Biochemist: The target is a DUF1841 domain-containing protein from Myxococcota.

Target sequence: MTIKDYDVANPPSPEDWLAMDEGARIEAVREAHERTRSPTGQNAIAHATIHVIVESRLAEGHTAVVSAYDRFRAAGIDRHTTIHALASVVTRHIMAVLEQQAAFDQDAADRDFETLDPAAFRRKR

Starting minibinder: MSFRRFLVLIAKQYLREENEDATEEELEEFEDEIENMSDEELIEFYREHMTEYLYGIFDFFLNI

Computed backbone of the complex, before any changes:
């Protein structure tokens, strides 16, 4: 299935998301950012790819990621900010793998998801 | 999506951007090489070729 009007605030069902090929997922997220003029930094495609990792983990029901997501949403954090917070954990662990030349440590990443604090992301409220 | 799959996905995108003149057949061969790398080979590929490509991601999401 192709999603032409993907919306970060209102994602497709997990089944529909997981049925999309990975390139289509990236393009849908990139287009959504462009359509809403949302900031992506210097590399919009790489930014969208990080979103896709998080969205796919959520759709797959990865326990630590889902738990953190639910905690953020319950705290009133908007969905896009929630995805970015989850993305920060993913990004930190990618950087650690590259800098330390070590295998990815899923248990460490899960612990970081489980301790991620919504209060740190509730700005100007 | 596994962490390895994420690394493969970004590496494929990097290769397409770095090889604008490649045929689709050549790109498929590059992508197959990435797909068949061991985890250690993929990490080395990233370190040798992609650190600067990913700099913007690190800066943006880590609030630097």
């Amino acid at each position: 299935m192709t999603i032409k009007d993907y919306d970060v605030a209102n994602p497709p069902s997990p089944e529909d998301w997981l049925a999309m090929d990975e390139g289509a997922r990236i393009e849908a997220v990139r287009e959504a950012h462009e359509r809403t003029r949302s900031p992506t930094g210097q590399n919009a495609i790489a930014h969208a790819t990080i979103h896709v990792i998080v969205e796919s983990r959520l759709a797959e029901g990865h326990t630590a990621v889902v738990s953190a997501y639910d905690r953020f949403r319950a705290a009133g954090i908007d969905r896009h900010t929630t995805i970015h917070a989850l993305a920060s954990v993913v990004t930190r662990h990618i950087m650690a793998v590259l800098e330390q030349q070590a295998a990815f440590d899923q248990d460490a990443a899960d612990r970081d998801f489980e301790t991620l604090d919504p209060a740190a992301f509730r700005r100007k409220r | 999506m596994s962490f390895r799959r994420f690394l493969v996905l970004i590496a494929k995108q990097y290769l397409r951007e770095e090889n604008e003149d490649a045929t689709e057949e050549e790109l498929e061969e590059f992508e197959d090489e990435i797909e068949n790398m061991s985890d250690e080979e993929l990490i080395e590929f990233y370190r040798e070729h992609m650190t600067e490509y990913l700099y913007g991601i690190f800066d943006f999401f880590l609030n630097i």

All structures and binding changes here are computed predictions, not observations.

The first variant has isoleucine in place of the binder's Phe3, tyrosine in place of Arg47, leucine in place of Tyr53 and threonine in place of Phe61. What happens?

Structural biologist: On the target, Phe3 touches Ile94, Val97 and Phe104, Arg47 meets Gln101, and Tyr53 grazes Asn43. Phe61 sits among the target's His47, Ile50, His84, Ala87 and Thr91. Predicted binding is reduced, with no reliable placement of the binder. Threonine may underfill that pocket, but no swap is isolated.

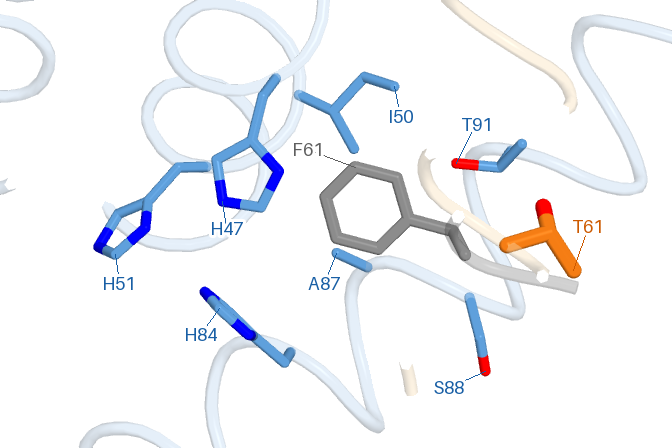
Threonine (orange) in place of Phe61 (gray), near the target's His47, Ile50 and Thr91 (blue). Dashes in these pictures mark polar contacts in a single prediction; the text counts only contacts that most of the models share.

Biochemist: What about methionine in place of Phe3 and tyrosine in place of Phe61?

Structural biologist: From those same starting contacts, predicted binding is essentially unchanged. Met3 keeps only the target's Phe104, while Tyr61 fills the pocket and hydrogen-bonds to the side chain and backbone of the target's His47. The effects might cancel.

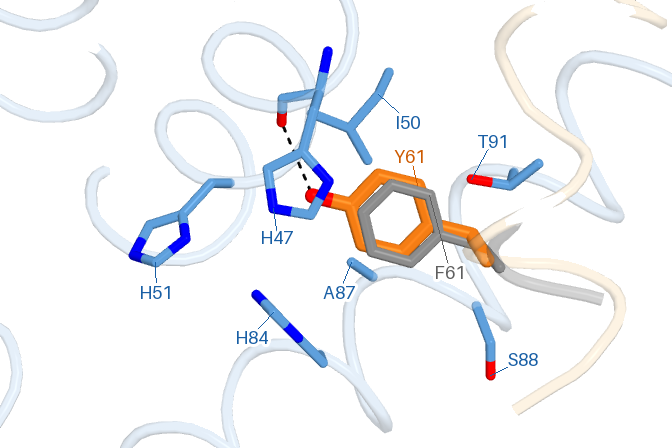
Tyrosine in place of Phe61, near the target's His47 and His84.

Biochemist: And tyrosine in place of Arg5, arginine in place of Ile10, and leucine in place of both Phe58 and Phe61?

Structural biologist: Besides Phe61's pocket, this involves Arg5's salt bridge to the target's Glu22, Ile10's light touch on its Thr49, and Phe58's packing against its Thr91, Ile94 and Met95. The predicted loss is large, and the pose is uncertain. Removing both rings while adding charge near a nonpolar surface could explain it.

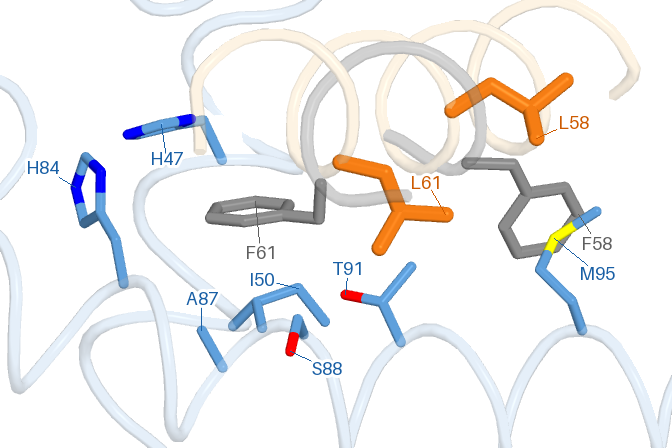
Leucine in place of Phe58 and Phe61, near the target's Ile50, Thr91 and Met95.

Biochemist: Next, histidine in place of Phe3 and isoleucine in place of Leu54?

Structural biologist: Phe3 covers the target's Ile94, Val97 and Phe104, and Leu54 brushes its Leu98. Little change is predicted. His3 retains only the Phe104 contact and Ile54 has no stable partner, so the lost contacts seem dispensable.

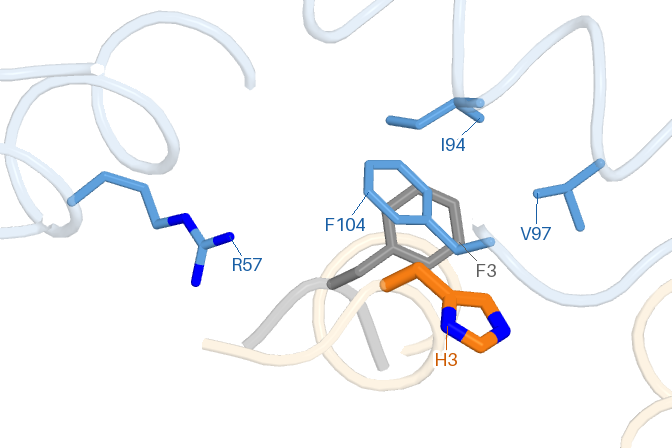
Histidine in place of Phe3, near the target's Val97 and Phe104.

Biochemist: Tryptophan in place of Ile57, with asparagine in place of Phe58?

Structural biologist: Ile57 rests on the target's Ala46 and Ile50, and neighbouring Phe58 on its Thr91, Ile94 and Met95. The pair is expected to hurt, and no dependable complex emerges. Tryptophan may be too bulky, or asparagine too polar.

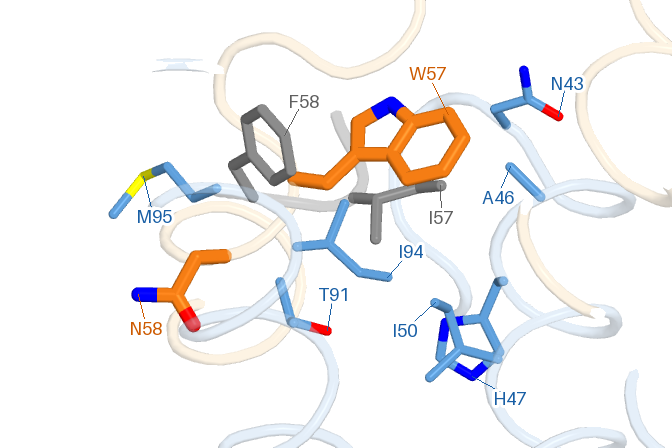
Tryptophan in place of Ile57 and asparagine in place of Phe58, overlaid on the earlier pose near the target's Ile50 and Met95.

Biochemist: How about arginine in place of Leu7, leucine in place of Ile43, lysine in place of Arg47 and leucine in place of Phe61?

Structural biologist: Leu7 skims the target's Ile94, Ile43 meets its Val97, Arg47 meets its Gln101, and Phe61 occupies the pocket. Predicted binding holds about level. Arg7 and Leu43 make only glancing contact, Lys47 keeps its partner, and Leu61 reaches the pocket walls except the target's His84. Leucine can apparently serve here, so it probably doesn't explain the earlier large loss alone.

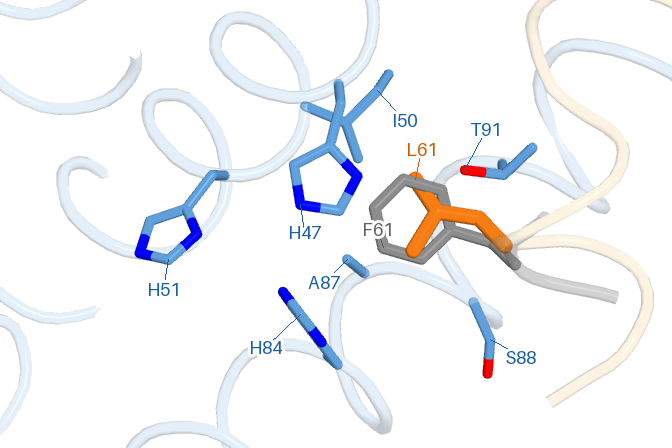
Leucine in place of Phe61, near the target's His47, Ile50 and Ala87.

Biochemist: Take threonine in place of Ser2, methionine in place of Phe3, glutamine in place of Glu17 and tyrosine in place of Phe61.

Structural biologist: Ser2 grazes the target's Arg57, Glu17 has no steady partner, and both phenylalanines sit as before. This brings a predicted gain and becomes the working design. Thr2 still just grazes. Gln17 hydrogen-bonds to the target's Asn43 and touches its Ile45, Met3 meets its His93, Ile94 and Phe104, and Tyr61 bonds to its His47. Since Met3 and Tyr61 together were neutral, Gln17 is a plausible contributor, though not isolated.

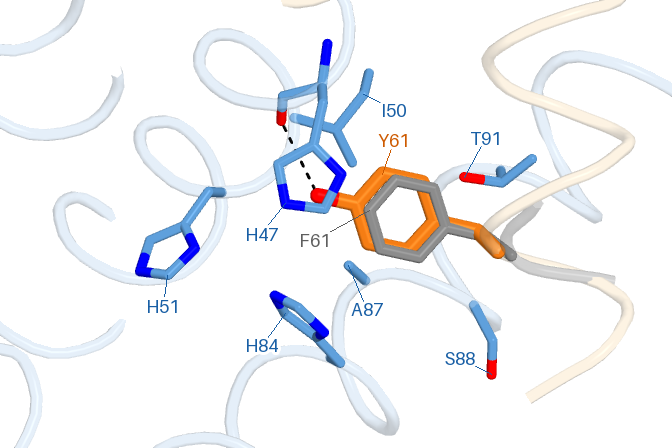
Tyrosine in place of Phe61, near the target's His47, Ala87 and Thr91.

Biochemist: Phenylalanine in place of Tyr53?

Structural biologist: Tyr53 now lies against the target's Ala46. Predicted binding is improved, and the swap carries forward. Phe53 touches the target's Asn43 as well, although Gln17 leaves its Ile45. Without the hydroxyl, the ring probably settles more comfortably.

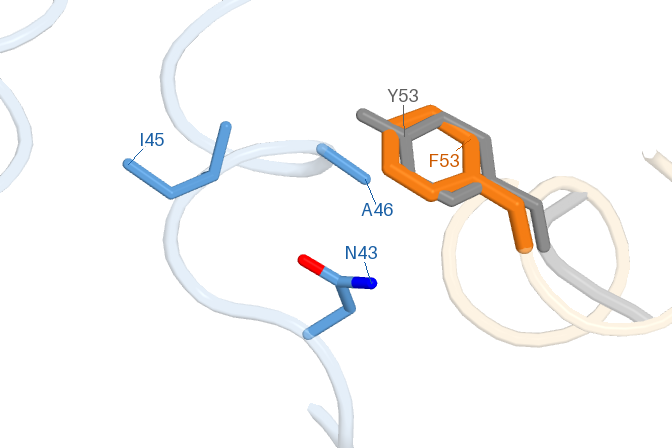
Phenylalanine in place of Tyr53, near the target's Asn43 and Ala46.

Biochemist: Glutamine in place of Arg5 and alanine in place of Ile64?

Structural biologist: Arg5 pairs with the target's Glu22, and terminal Ile64 touches its His84 and Phe121. The result is a predicted loss. Neither replacement holds a contact, so the missing charge pair, the missing packing, or both could be responsible.

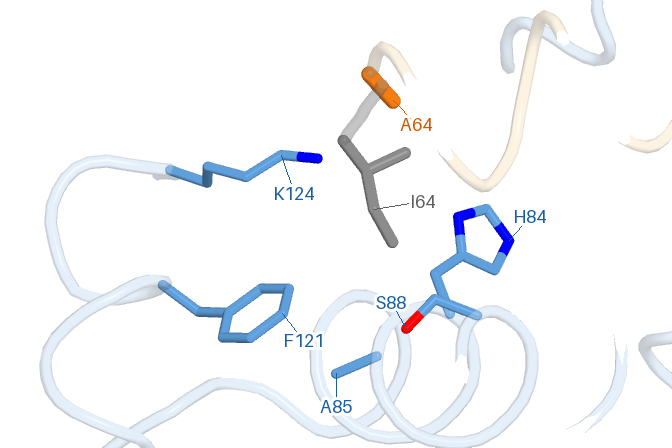
Alanine in place of Ile64, near the target's His84 and Phe121.

Biochemist: Tyrosine in place of Phe58?

Structural biologist: Phe58 nestles against the target's Thr91, Ile94 and Met95. Adding the hydroxyl is expected to hurt badly. Tyr58 trades the target's Ile94 for its Arg92, and the binder's Met3 and Leu62 lose nonpolar contacts too. The site seems to need a snug, wholly nonpolar ring, consistent with the leucine and asparagine variants.

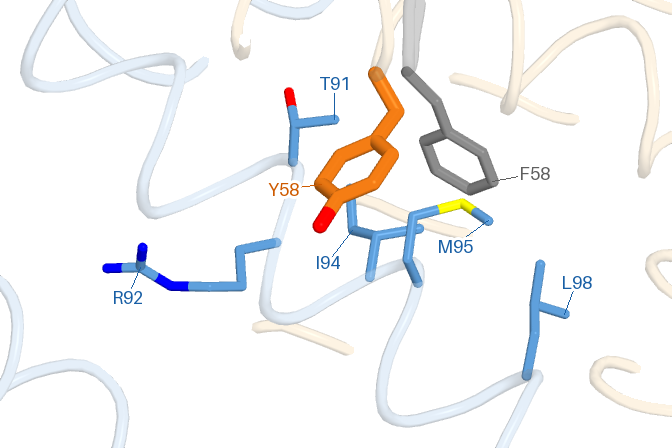
Tyrosine in place of Phe58, near the target's Thr91, Ile94 and Met95.

Biochemist: Asparagine in place of Gln13?

Structural biologist: Gln13, on the first helix, spans the target's Ile26, Ile45 and Thr49. Predicted binding is sharply reduced. Asn13 keeps both isoleucines but misses Thr49, which the binder's Ile10 picks up. Reach may matter, though so small a rearrangement hardly explains the size of the effect.

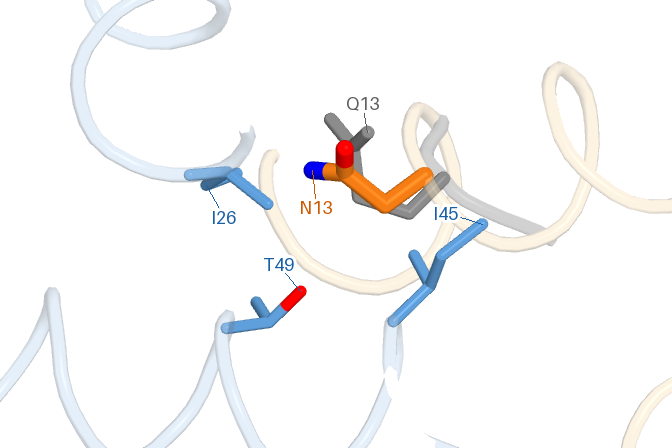
Asparagine in place of Gln13, near the target's Ile26, Ile45 and Thr49.

Biochemist: Methionine in place of Tyr46?

Structural biologist: Tyr46 leans on the target's Leu98. This swap is expected to help, and joins the working design. Met46 keeps that contact, the binder's Arg47 and Leu54 join it, and Met3 reaches the target's Val97, although Phe58 loses its Ile94 contact. A slimmer, flexible side chain may let its neighbours close in.

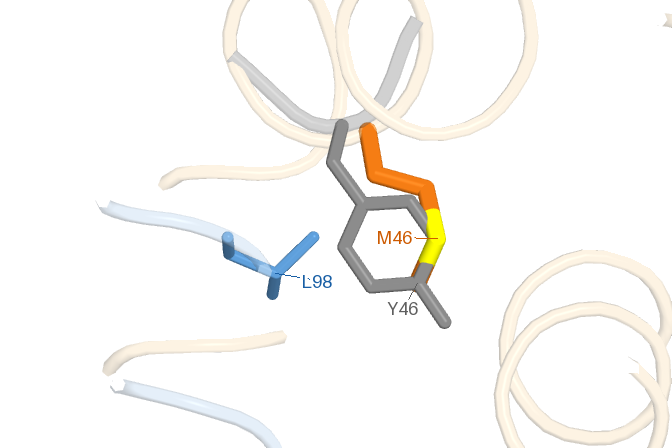
Methionine in place of Tyr46, beside the target's Leu98.

Biochemist: Glutamate in place of Phe6, with asparagine in place of Gly56?

Structural biologist: Phe6 now contacts the target's Ile53, Arg57 and Val90, while Gly56 has no lasting contact. There is a predicted gain, and both are kept. Glu6 still touches the target's Ile53 and forms a salt bridge with its Arg57. Asn56 meets the target's Asn43, and the binder's Leu7 and Ile10 reach the target's Ile94. Charge pairing and added packing could each contribute.

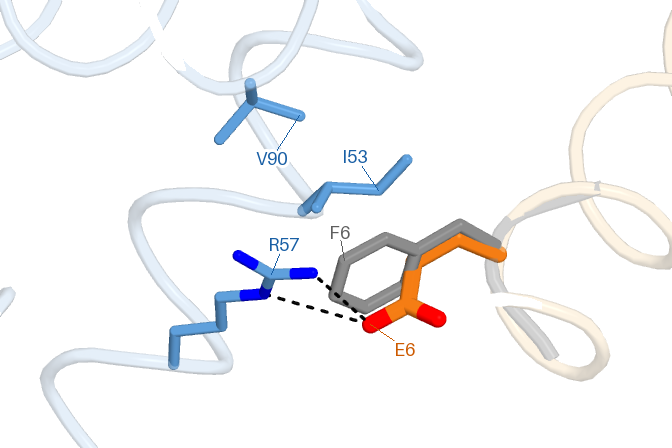
Glutamate in place of Phe6, near the target's Ile53 and Arg57.

Biochemist: Valine in place of Ile10 and leucine in place of Ile43?

Structural biologist: Ile10 touches the target's Ile50, Ile53 and Ile94, and Ile43 its Leu98. The prediction barely moves, so the working design stands. Leu43 keeps its partner, while Val10 touches only the target's Thr49. The contacts don't explain why that thinner packing is tolerated.

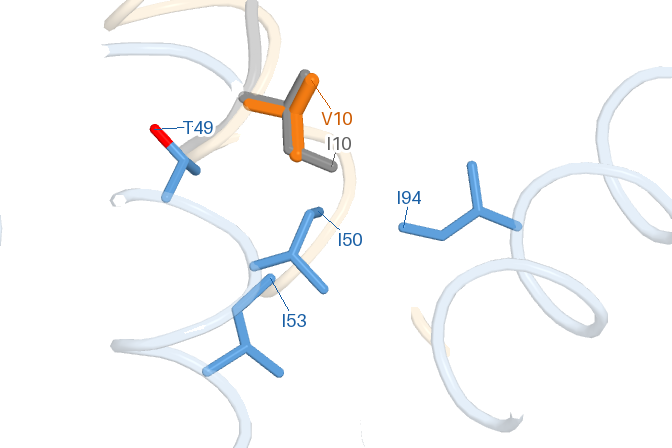
Valine in place of Ile10, near the target's Thr49, Ile50 and Ile53.

Biochemist: Phenylalanine in place of Met3, methionine in place of Gln13, leucine in place of Ile57 and tyrosine in place of Leu62?

Structural biologist: On the target, Met3 covers His93, Ile94, Val97 and Phe104; Gln13 covers Ile26 and Thr49; Ile57 covers Ala46, Ile50 and Thr91; and Leu62 covers Ser88, Thr91, Arg92 and Met95. A large loss is predicted. Phe3 gives up the target's His93, Met13 meets only its Ile45, and Leu57 loses its Thr91. Tyr62 moves to the target's Phe121 and the backbone of its Lys124. Leaving the patch around the target's Thr91 may be costly, but blame can't be assigned.

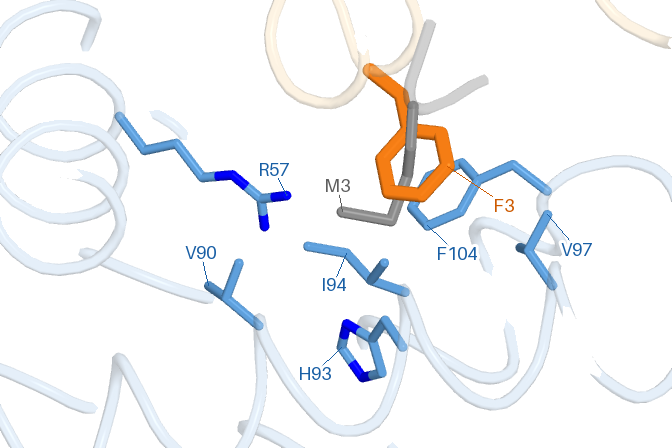
Phenylalanine in place of Met3, near the target's His93, Ile94 and Phe104.

Biochemist: Glutamate in place of Leu54, isoleucine in place of Phe60, glycine in place of Leu62 and valine in place of Ile64?

Structural biologist: Leu54 touches the target's Leu98, and Phe60 lies against its Pro39, Thr40, Gly41, His47 and His84. Leu62 holds the same patch, and Ile64 is now free. Predicted binding falls steeply, and the binder shifts. Glu54 meets the target's Met95, Ile60 only its Ile50, and Gly62 and Val64 nothing consistently. The third helix has probably lost too much nonpolar surface.

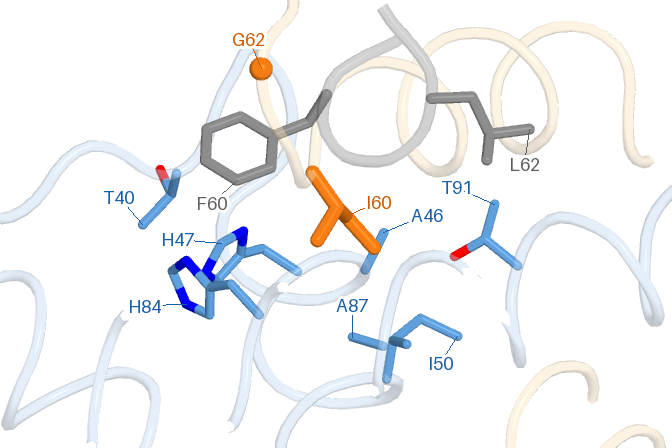
Isoleucine in place of Phe60 and glycine in place of Leu62, near the target's His47, Ile50 and Thr91.

Biochemist: Glycine in place of Leu7 and phenylalanine in place of Leu62?

Structural biologist: Leu7 bridges the target's Ile94 and Leu98, and Leu62 sits between its Ser88 and Met95. These are expected to hurt greatly. Gly7 loses its contacts, and Phe62 keeps all but the target's Ser88. Glycine may also loosen the first helix, but a poorly fitting ring can't be excluded.

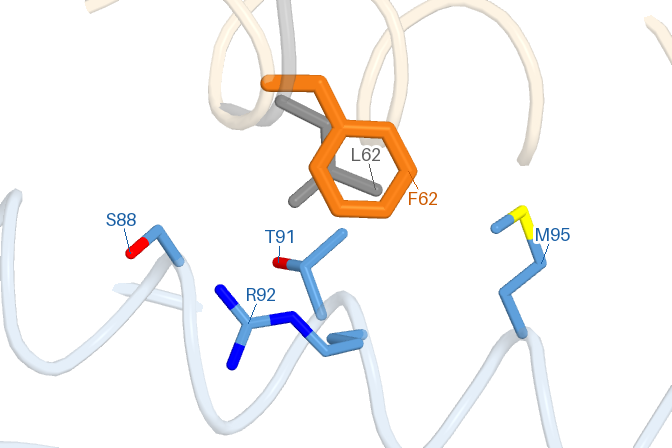
Phenylalanine in place of Leu62, near the target's Ser88, Arg92 and Met95.

Biochemist: Isoleucine in place of Phe60, by itself?

Structural biologist: Phe60 spans the target's Pro39–Gly41 loop, His47 and His84. The predicted loss is large. Ile60 reaches only the target's Thr40 and His47, suggesting that a broad, flat ring is needed to cover this site.

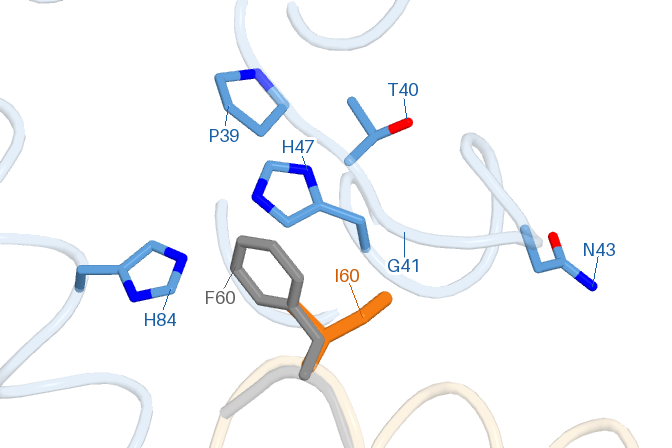
Isoleucine in place of Phe60, near the target's Pro39, Thr40, His47 and His84.

Biochemist: Which design comes out best overall?

Structural biologist: The working design carrying Thr2, Met3, Glu6, Gln17, Met46, Phe53, Asn56 and Tyr61. Its predicted binding is much improved over the start, with a confidently modelled interface.

Final sequence: MTMRRELVLIAKQYLRQENEDATEEELEEFEDEIENMSDEELIEFMREHMTEFLYNIFDFYLNI

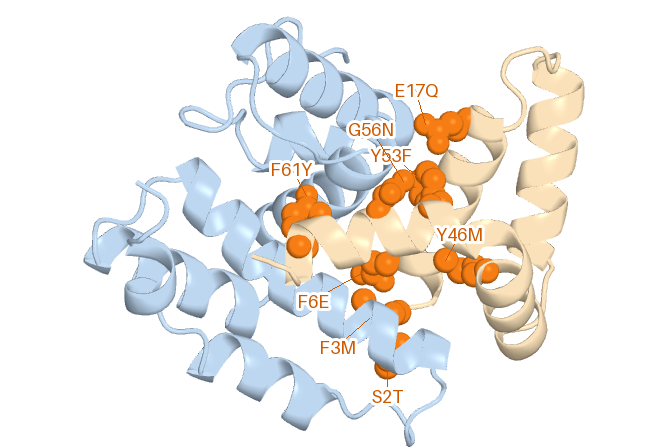
The final complex, with the target pale blue, the binder pale orange and the changed side chains as orange spheres.

Biochemist: So what does this target want from a binder?

Structural biologist: The predictions favor a largely nonpolar third helix, with Phe58 against the target's Thr91 and Met95, Phe60 against its loop and histidines, and Ile57 and Leu62 alongside. The pocket at position 61 takes phenylalanine, tyrosine or, in one setting, leucine. Methionine suits position 46, by the target's Leu98, and phenylalanine suits position 53, by its Ala46.

They also favor keeping Gln13, and polar partners at the edges: Arg5, now paired with the target's Glu60, Glu6 with its Arg57, and Gln17 and Asn56 by its Asn43. Evidence for those edge positions comes only from combined swaps. Position 3 is fairly permissive.

The clearest things to avoid are a hydroxyl at 58, losing the ring at 60 and shortening the side chain at 13. Glycine at 7 and glycine or aromatic rings at 62 are also suspect, though never isolated.